Designing a minibinder for the transcriptional regulator MraZ

How can a small helical protein cover a surface where acidic and oily side chains lie close together, many of them on loops? Burying oily groups is usually favorable, but taking a charge out of water is costly unless it finds a partner. This is the problem posed by the site on our target, the transcriptional regulator MraZ from Planctomycetota. All structures and binding effects here are inferred by computation, not observed.

Target sequence: MKDQEMALLIGEFETTIDAKHRLAVNSSFREQIDPEEDGSNFILVLGPDRHLWLYPDESYRRLLASLKRSPLPDRRTRRIDLLFAMARLVKPDKQGRIVLPEKSMERAVISSEVTLTGVFDHIEIWPRAEWERHVEESLPTYGEVLYDASDHLGASGGPTEP

Starting binder, 90 residues: SIEDLIELLDRFIEEAERLYEDALEQGADPEEAEELYEFVREFFVSMKRFLRMMLKKGLSPEQYEVRRTLAIDMAALFAYFMSELIEEAQ

Predicted starting complex, target first:
Amino acid sequence: MKDQEMALLIGEFETTIDAKHRLAVNSSFREQIDPEEDGSNFILVLGPDRHLWLYPDESYRRLLASLKRSPLPDRRTRRIDLLFAMARLVKPDKQGRIVLPEKSMERAVISSEVTLTGVFDHIEIWPRAEWERHVEESLPTYGEVLYDASDHLGASGGPTEP
Amino acid sequence: SIEDLIELLDRFIEEAERLYEDALEQGADPEEAEELYEFVREFFVSMKRFLRMMLKKGLSPEQYEVRRTLAIDMAALFAYFMSELIEEAQ
Repeated sequence: MKDQEMALLIGEFETTIDAKHRLAVNSSFREQIDPEEDGSNFILVLGPDRHLWLYPDESYRRLLASLKRSPLPDRRTRRIDLLFAMARLVKPDKQGRIVLPEKSMERAVISSEVTLTGVFDHIEIWPRAEWERHVEESLPTYGEVLYDASDHLGASGGPTEP
Repeated sequence: SIEDLIELLDRFIEEAERLYEDALEQGADPEEAEELYEFVREFFVSMKRFLRMMLKKGLSPEQYEVRRTLAIDMAALFAYFMSELIEEAQ
């Protein structure tokens, strides 16, 4: 099995998109990215819930290279062709800001107030209020799963913590 | 130390493989088990890479503790979800 070394992107950060459609990628996220291994730029795509996703560009290229694709048309891959067509290379400026294409912002229905959230191999850009509702709706299940996992380890004698 | 956490991650990767193989032997759905296993292995490998990078730059005690806690929680969650797949098969 080939290892796919990806950036490990974690955390949530509130920020704003300015009048020139610039978004600062927080230094906290940039510290988690290795320019040599992950690249110095990002690939911006529209995610399945119409939130914008940012991948470090070299990490994204390795992810695509790991996918097996035929040169022939394939019904299973037809829907992801739109993903490639809407993908955009975005290059941060000296302050770590990227310019969001206007059409990307329209498709994602975002304006100035956003939350950036790290989801393992990419960053998601959410409208801030929508992210807050998502967290509020998700916390009850999240807590129950963590307690269930802790109880399982105590009963099984596996790795225990705290 | 960062080195200790890297060693811990190596042990988590080995244990994840054992749990995955055991789940397959006990009849867990192979597609679901493989998907879960591949995700957690990539998670641990990616964390090791980050820690090696930070050995050269220094890592704050706070960032170290966050990653240590996350690794332990992920290991616990993996074991729990794999056990659930086994129970579903039985």

In the starting model, the binder's second helix runs along the target's N-terminal loop and Phe120, and reaches Gln32, Asp34 and Asp38. Its third helix meets target Ile10 and the helical stretch from Val145 to Leu153. Each candidate carries one or two replacements and is compared with the incumbent, the best design so far. Replacements always refer to the binder.

What does S46N, in the second helix, do to the starting design?

Prediction: The candidate ranks lower. Binder Ser46 rests against target Met6 and hydrogen-bonds to its backbone. Asparagine can also form such a bond, but it is larger, and in this background no reliable complex emerges to show how it would sit. The starting design remains the incumbent.

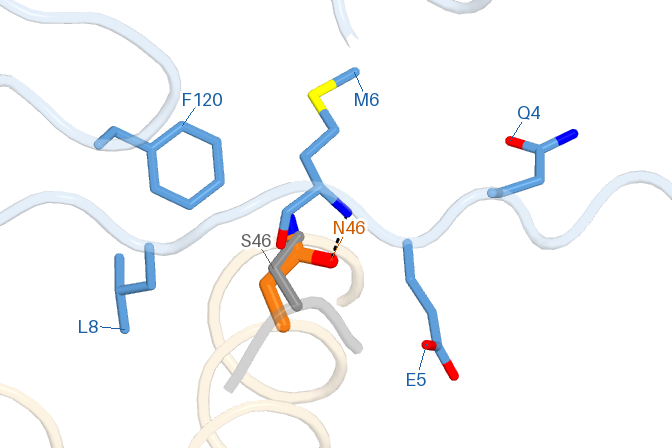
S46N beside target Glu5, Met6, Leu8 and Phe120, with the old side chain in gray, the new one in orange and the target's residues in blue. The close-ups each come from a single predicted structure, whose polar contacts are dashed; the text goes by what most predictions agree on, which may be fewer bonds.

What follows from Y37G, earlier in the same helix?

Prediction: The modelled interaction gets weaker, and serine and tyrosine both stay as they were. Binder Tyr37 only grazes target Met1, so the lost contact hardly explains why the glycine variant cannot be placed with confidence. Glycine favors helices poorly and may loosen the binder itself.

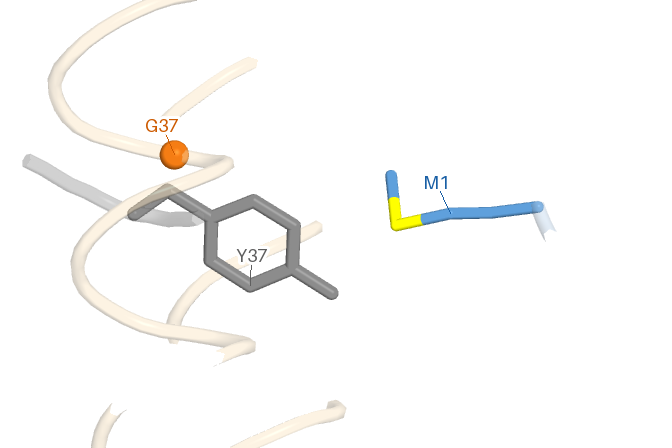
Y37G near target Met1, with the variant laid onto the earlier design's pose.

How does V45R, also in the second helix, fare?

Prediction: The predicted effect is positive. Binder Val45 scarcely reaches target Glu5, whereas Arg45 lies against target Asp3 and forms a salt bridge with it. A long, positively charged side chain seems well suited to this acidic loop. The incumbent now carries V45R.

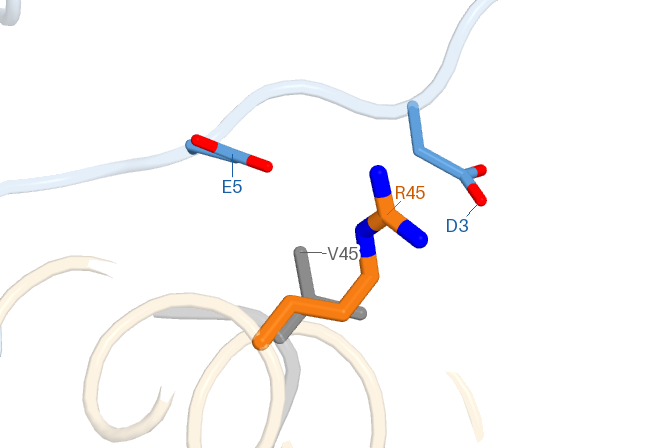
V45R with target Asp3 and Glu5.

What does S46N do with Arg45 next door?

Prediction: The candidate ranks far lower and is dropped. In the incumbent, Ser46 keeps its bond to the backbone of target Met6 and touches both Met6 and Phe120. The larger amide may be hard to accommodate in this arrangement, though the model offers no dependable pose to check.

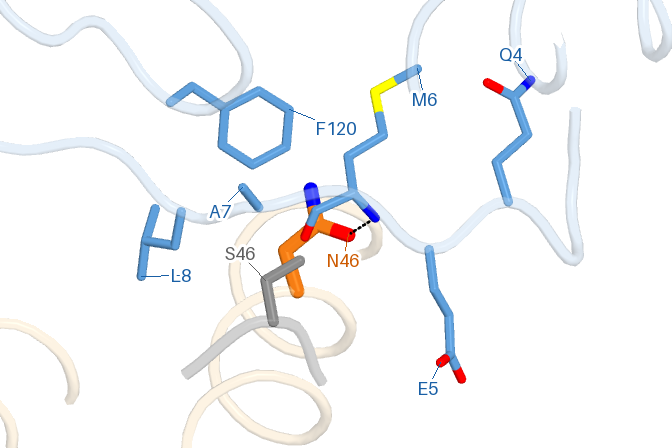
S46N among target Met6, Ala7, Leu8 and Phe120.

What happens with R49F+R67W, one replacement in each contacting helix?

Prediction: The pair is predicted to be severely damaging and is not kept. Binder Arg49 lies along target Glu5 and forms a salt bridge with Asp38, despite the like charge of target Arg62 nearby. Binder Arg67 leans on target Ile10. Phenylalanine cannot supply that salt bridge, but with two changes and no credible complex, the blame cannot be divided.

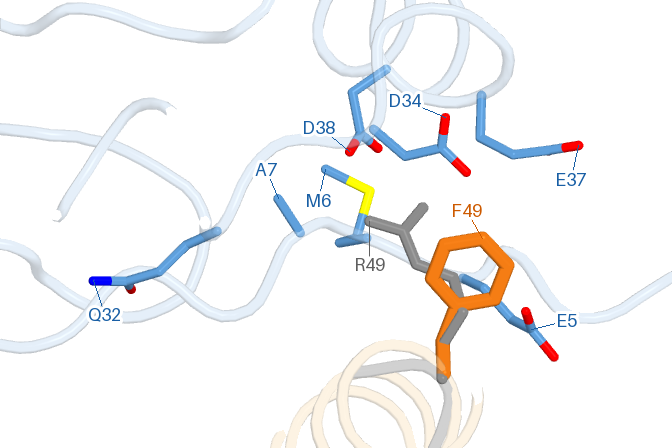
R49F near target Glu5, Asp34, Glu37 and Asp38, with the variant laid onto the earlier design's pose.

How does E42K+A76I compare with the incumbent?

Prediction: The modelled interaction gets much weaker, so neither replacement goes forward. Binder Glu42 touches target Phe120 and sits near the like charge of Asp3, which makes lysine look reasonable on paper. Binder Ala76 meets target Leu153, where isoleucine could be too bulky. The pose becomes uncertain, and either change could be responsible.

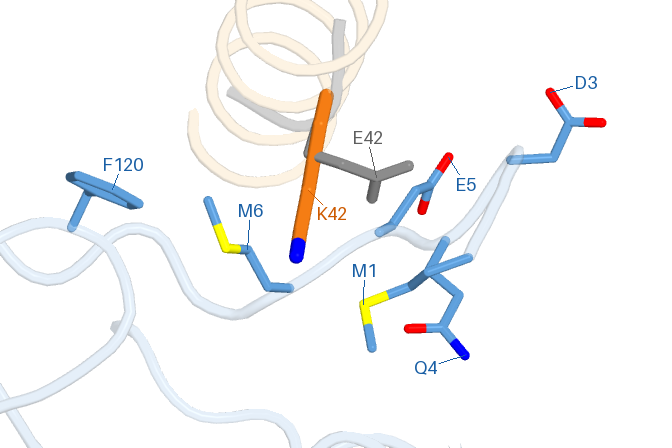
E42K with target Asp3, Gln4, Met6 and Phe120.

What is the effect of F43K, in the middle of the second helix?

Prediction: The predicted effect is strongly negative. Binder Phe43 nestles against target Leu8 and Phe120, and with lysine there the model finds no convincing placement. The likely reason is that an oily patch loses its aromatic partner and is offered a charge instead. Phe43 stays.

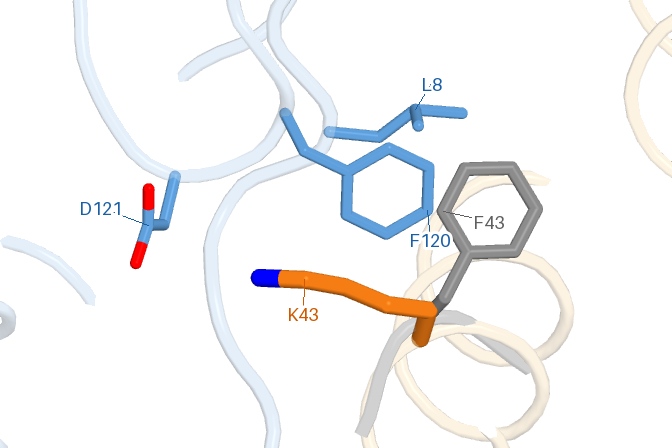
F43K with target Leu8, Phe120 and Asp121.

Where does F39W+R49I rank?

Prediction: It ranks much lower, leaving the incumbent unchanged. Tryptophan enlarges the ring that binder Phe39 sets against target Phe120, while isoleucine removes the charge that binder Arg49 offers to Asp38. No trustworthy pose results, and this pair cannot tell us whether Trp39 alone would be tolerated.

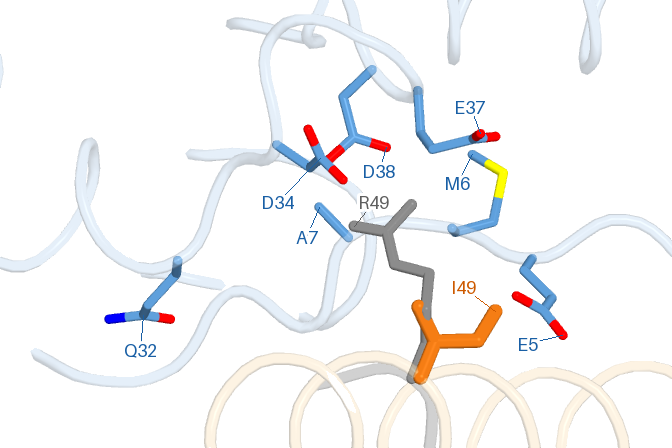
R49I near target Glu5, Asp34 and Asp38, with the variant laid onto the earlier design's pose.

What does the single replacement E42L do?

Prediction: The modelled interaction gets weaker, and the candidate is set aside. Leucine removes the repulsion between binder Glu42 and target Asp3 and could in principle suit Phe120, yet the complex is no longer well defined. The contacts do not explain this, but removing the acid is evidently not enough.

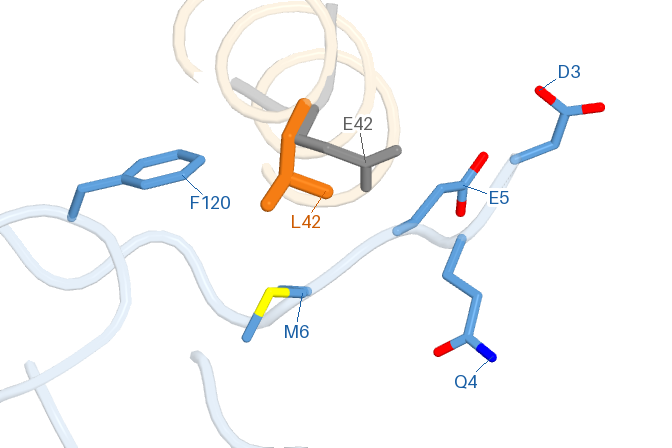
E42L with target Asp3, Met6 and Phe120.

How does the binder respond to R52D+L77F?

Prediction: This combination is predicted to be very damaging and is discarded. Binder Arg52 just brushes target Glu5, and aspartate would bring a negative charge toward that acid. Binder Leu77 fits against target Leu146, where a rigid ring might crowd the helices. Both are only possibilities, since the changes come together and the variant's placement is unresolved.

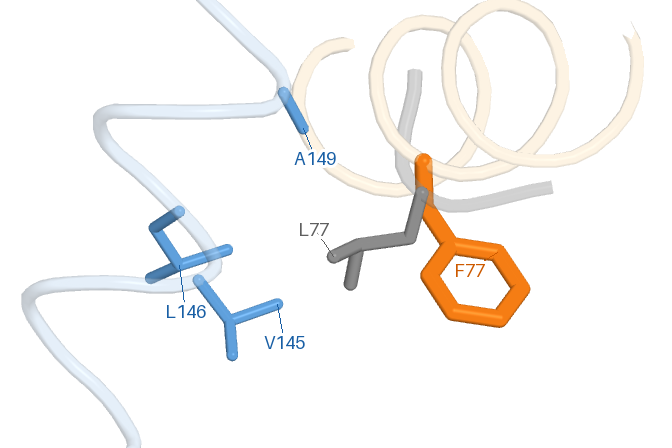
L77F with target Val145, Leu146 and Ala149.

What comes of E31D+S46F, both in the second helix?

Prediction: The candidate falls far below the incumbent, which stands. Binder Glu31 has only a glancing contact with target Arg76. At binder position 46, phenylalanine gives up the side-chain hydrogen bond to the Met6 backbone and adds considerable bulk. That is the more natural suspect, but it is not isolated here, and no firm pose is available.

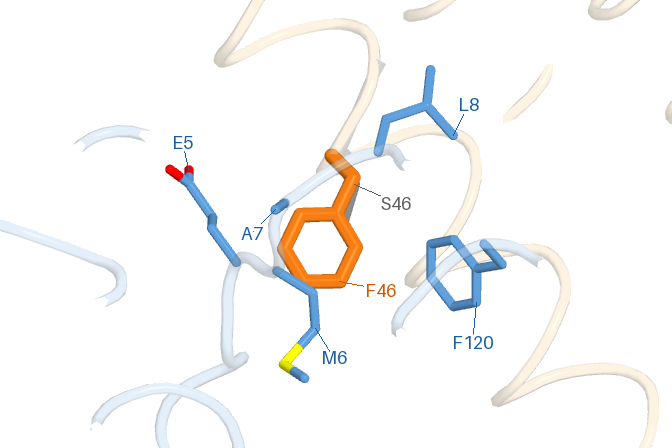
S46F near target Met6, Leu8 and Phe120, with the variant laid onto the earlier design's pose.

What does R49Y do on its own?

Prediction: The predicted effect is negative, and large. Tyrosine can hydrogen-bond, but it cannot reproduce the salt bridge between binder Arg49 and target Asp38, and the model fails to settle on a complex. This suggests that the pairing is worth more than relief from the repulsion by target Arg62. Arg49 is retained.

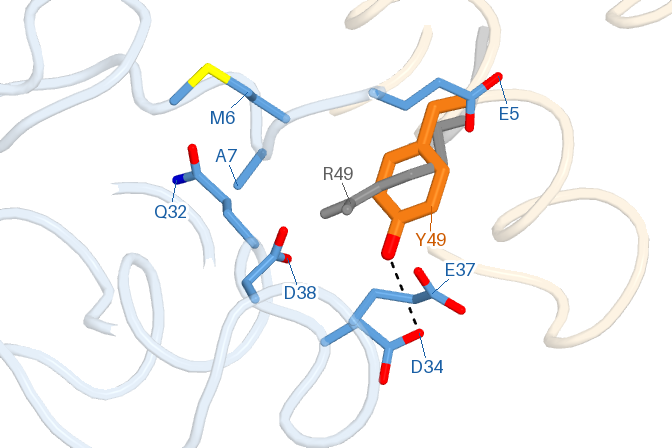
R49Y with target Glu5, Asp34, Glu37 and Asp38.

How does E42M+M53R, spanning much of the second helix, perform?

Prediction: The pair is predicted to be advantageous. Where binder Glu42 touched target Phe120 and faced the charge of Asp3, Met42 lies against Gln4, Met6 and Phe120. Binder Met53 rested on target Gln32, while Arg53 hydrogen-bonds to the backbone of Glu31 and Ile33 and contacts Asp34. Binder Arg45 loses its salt bridge to Asp3 but now lies along Glu5.

Flexible methionine may fit where branched leucine did not, and arginine is a good donor for backbone carbonyls. Neither replacement is tested alone, so the credit is shared. Both join V45R in the incumbent.

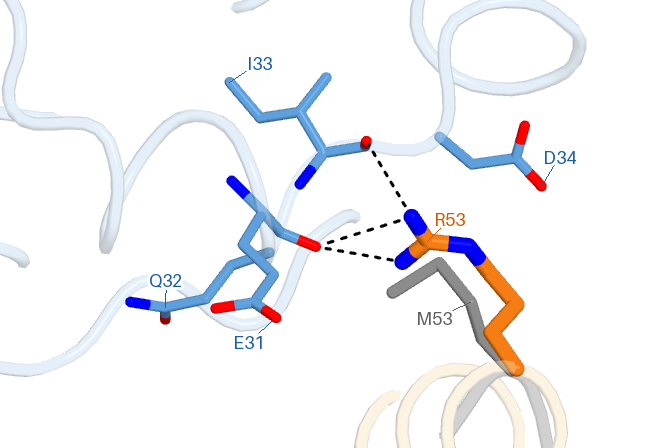
M53R with target Glu31, Gln32, Ile33 and Asp34.

What changes with R67Y, in the third helix?

Prediction: The modelled interaction gets stronger. Binder Arg67 touched target Ile10, and Tyr67 covers both Ile10 and Leu8, plausibly because a ring suits these oily residues better than a charge does. Elsewhere, binder Arg45 regains its salt bridge with Asp3, and target Glu31 gains a salt bridge from binder Lys57 and a hydrogen bond from binder Gln63. The earlier tryptophan here came with R49F, so it says little about aromatic rings at this position. R67Y is carried forward.

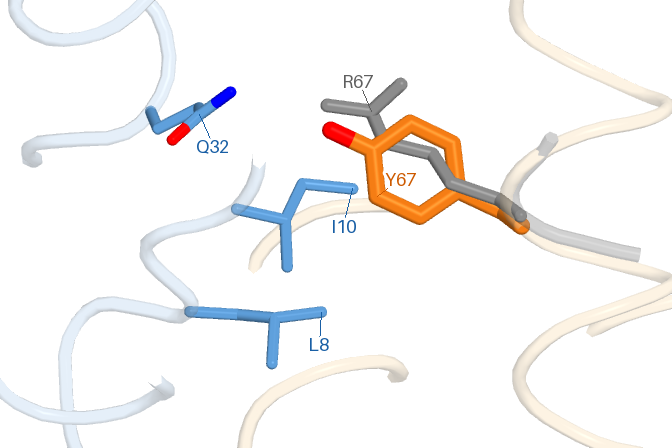
R67Y with target Leu8, Ile10 and Gln32.

What does S46N do in the present background?

Prediction: The candidate ranks higher and becomes the incumbent. Binder Asn46 keeps serine's hydrogen bond and contact with target Met6, and touches Leu8 instead of Phe120. Binder Arg49 gains contact with Met6, and binder Phe50 with target Glu31. Meanwhile, binder Met42 leaves Met6 and Phe120, and Tyr67 leaves Leu8.

The same replacement ranked lower twice before. The intervening changes perhaps anchor the binder well enough to let the interface shift around the larger amide, although the contacts do not establish this.

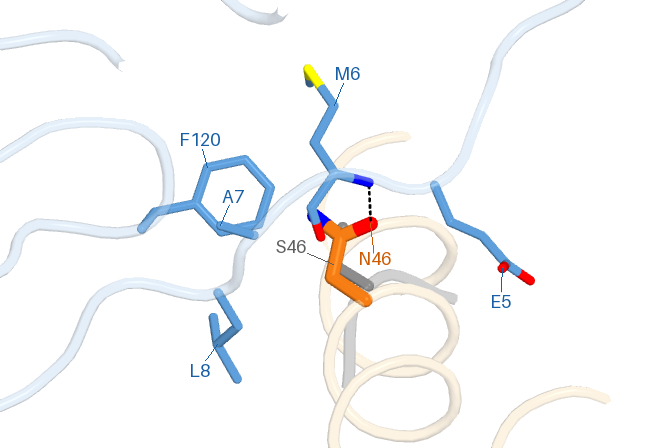
S46N with target Glu5, Met6, Leu8 and Phe120.

What is the result of R49M?

Prediction: The modelled interaction gets far weaker, and the candidate is not adopted. Binder Arg49 now hydrogen-bonds to the backbone of target Glu5, lies against Glu5 and Met6, and still pairs with Asp38. Methionine offers length and flexibility without those polar links, and the pose is no longer reliable. Every uncharged residue tried here accompanies a large loss, which points to arginine's charged end as the important part.

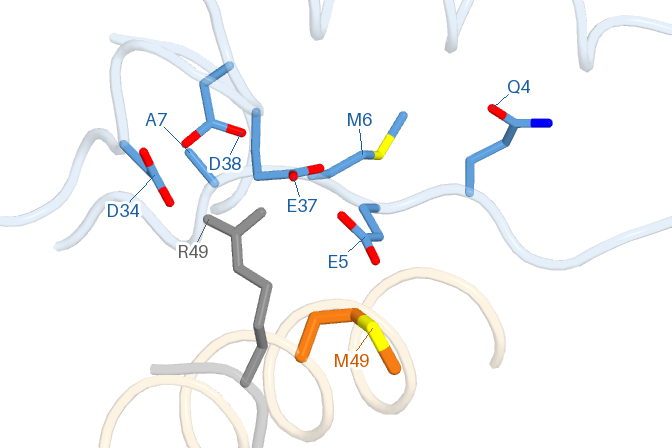
R49M with target Glu5, Met6, Asp34 and Asp38.

The best design overall carries E42M+V45R+S46N+M53R+R67Y. It ranks far higher than the starting design, and its interface is predicted with confidence.

Final sequence: SIEDLIELLDRFIEEAERLYEDALEQGADPEEAEELYEFVRMFFRNMKRFLRRMLKKGLSPEQYEVYRTLAIDMAALFAYFMSELIEEAQ

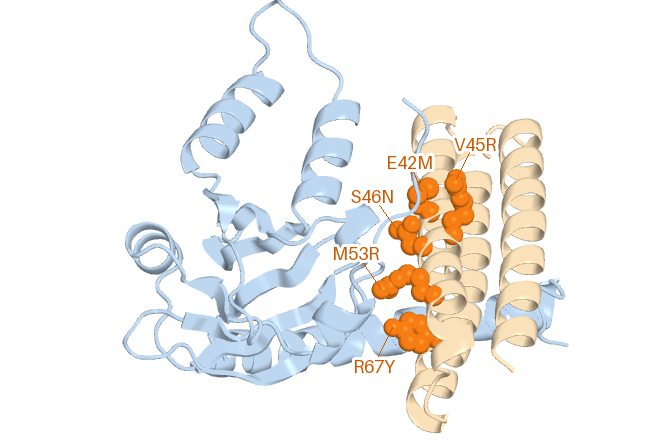
The whole final complex, with the target in pale blue, the binder in pale orange and the side chains that differ from the start as orange spheres.

What does this target want from a binder? The predictions favor positive side chains facing its acids. Binder Arg49, paired with target Asp38, has the clearest support. Binder Arg41, Arg45 and Arg52 serve target Asp3 and Glu5, while binder Arg53 and Lys57 serve Asp34 and Glu31.

They also favor nonpolar cover for the oily patches: binder Phe39, Phe43 and Met47 over target Leu8 and Phe120, and binder Tyr67 and Leu70 over Ile10. Binder Ala76, Leu77, Tyr80 and Phe81 cover the target's Val145 to Leu153 helix, and the first and third helices meet its tail at Pro159 to Pro162, though no single replacement tests these contacts. Position 46 appears to need a small polar group that bonds to the Met6 backbone, with serine or asparagine preferred according to the background. Met42 ends with no clear contact, so its role is uncertain.

The predictions argue against an uncharged residue at binder position 49, lysine in place of Phe43, glycine at position 37 and leucine at position 42. They also favor revisiting a replacement once other parts of the interface have changed.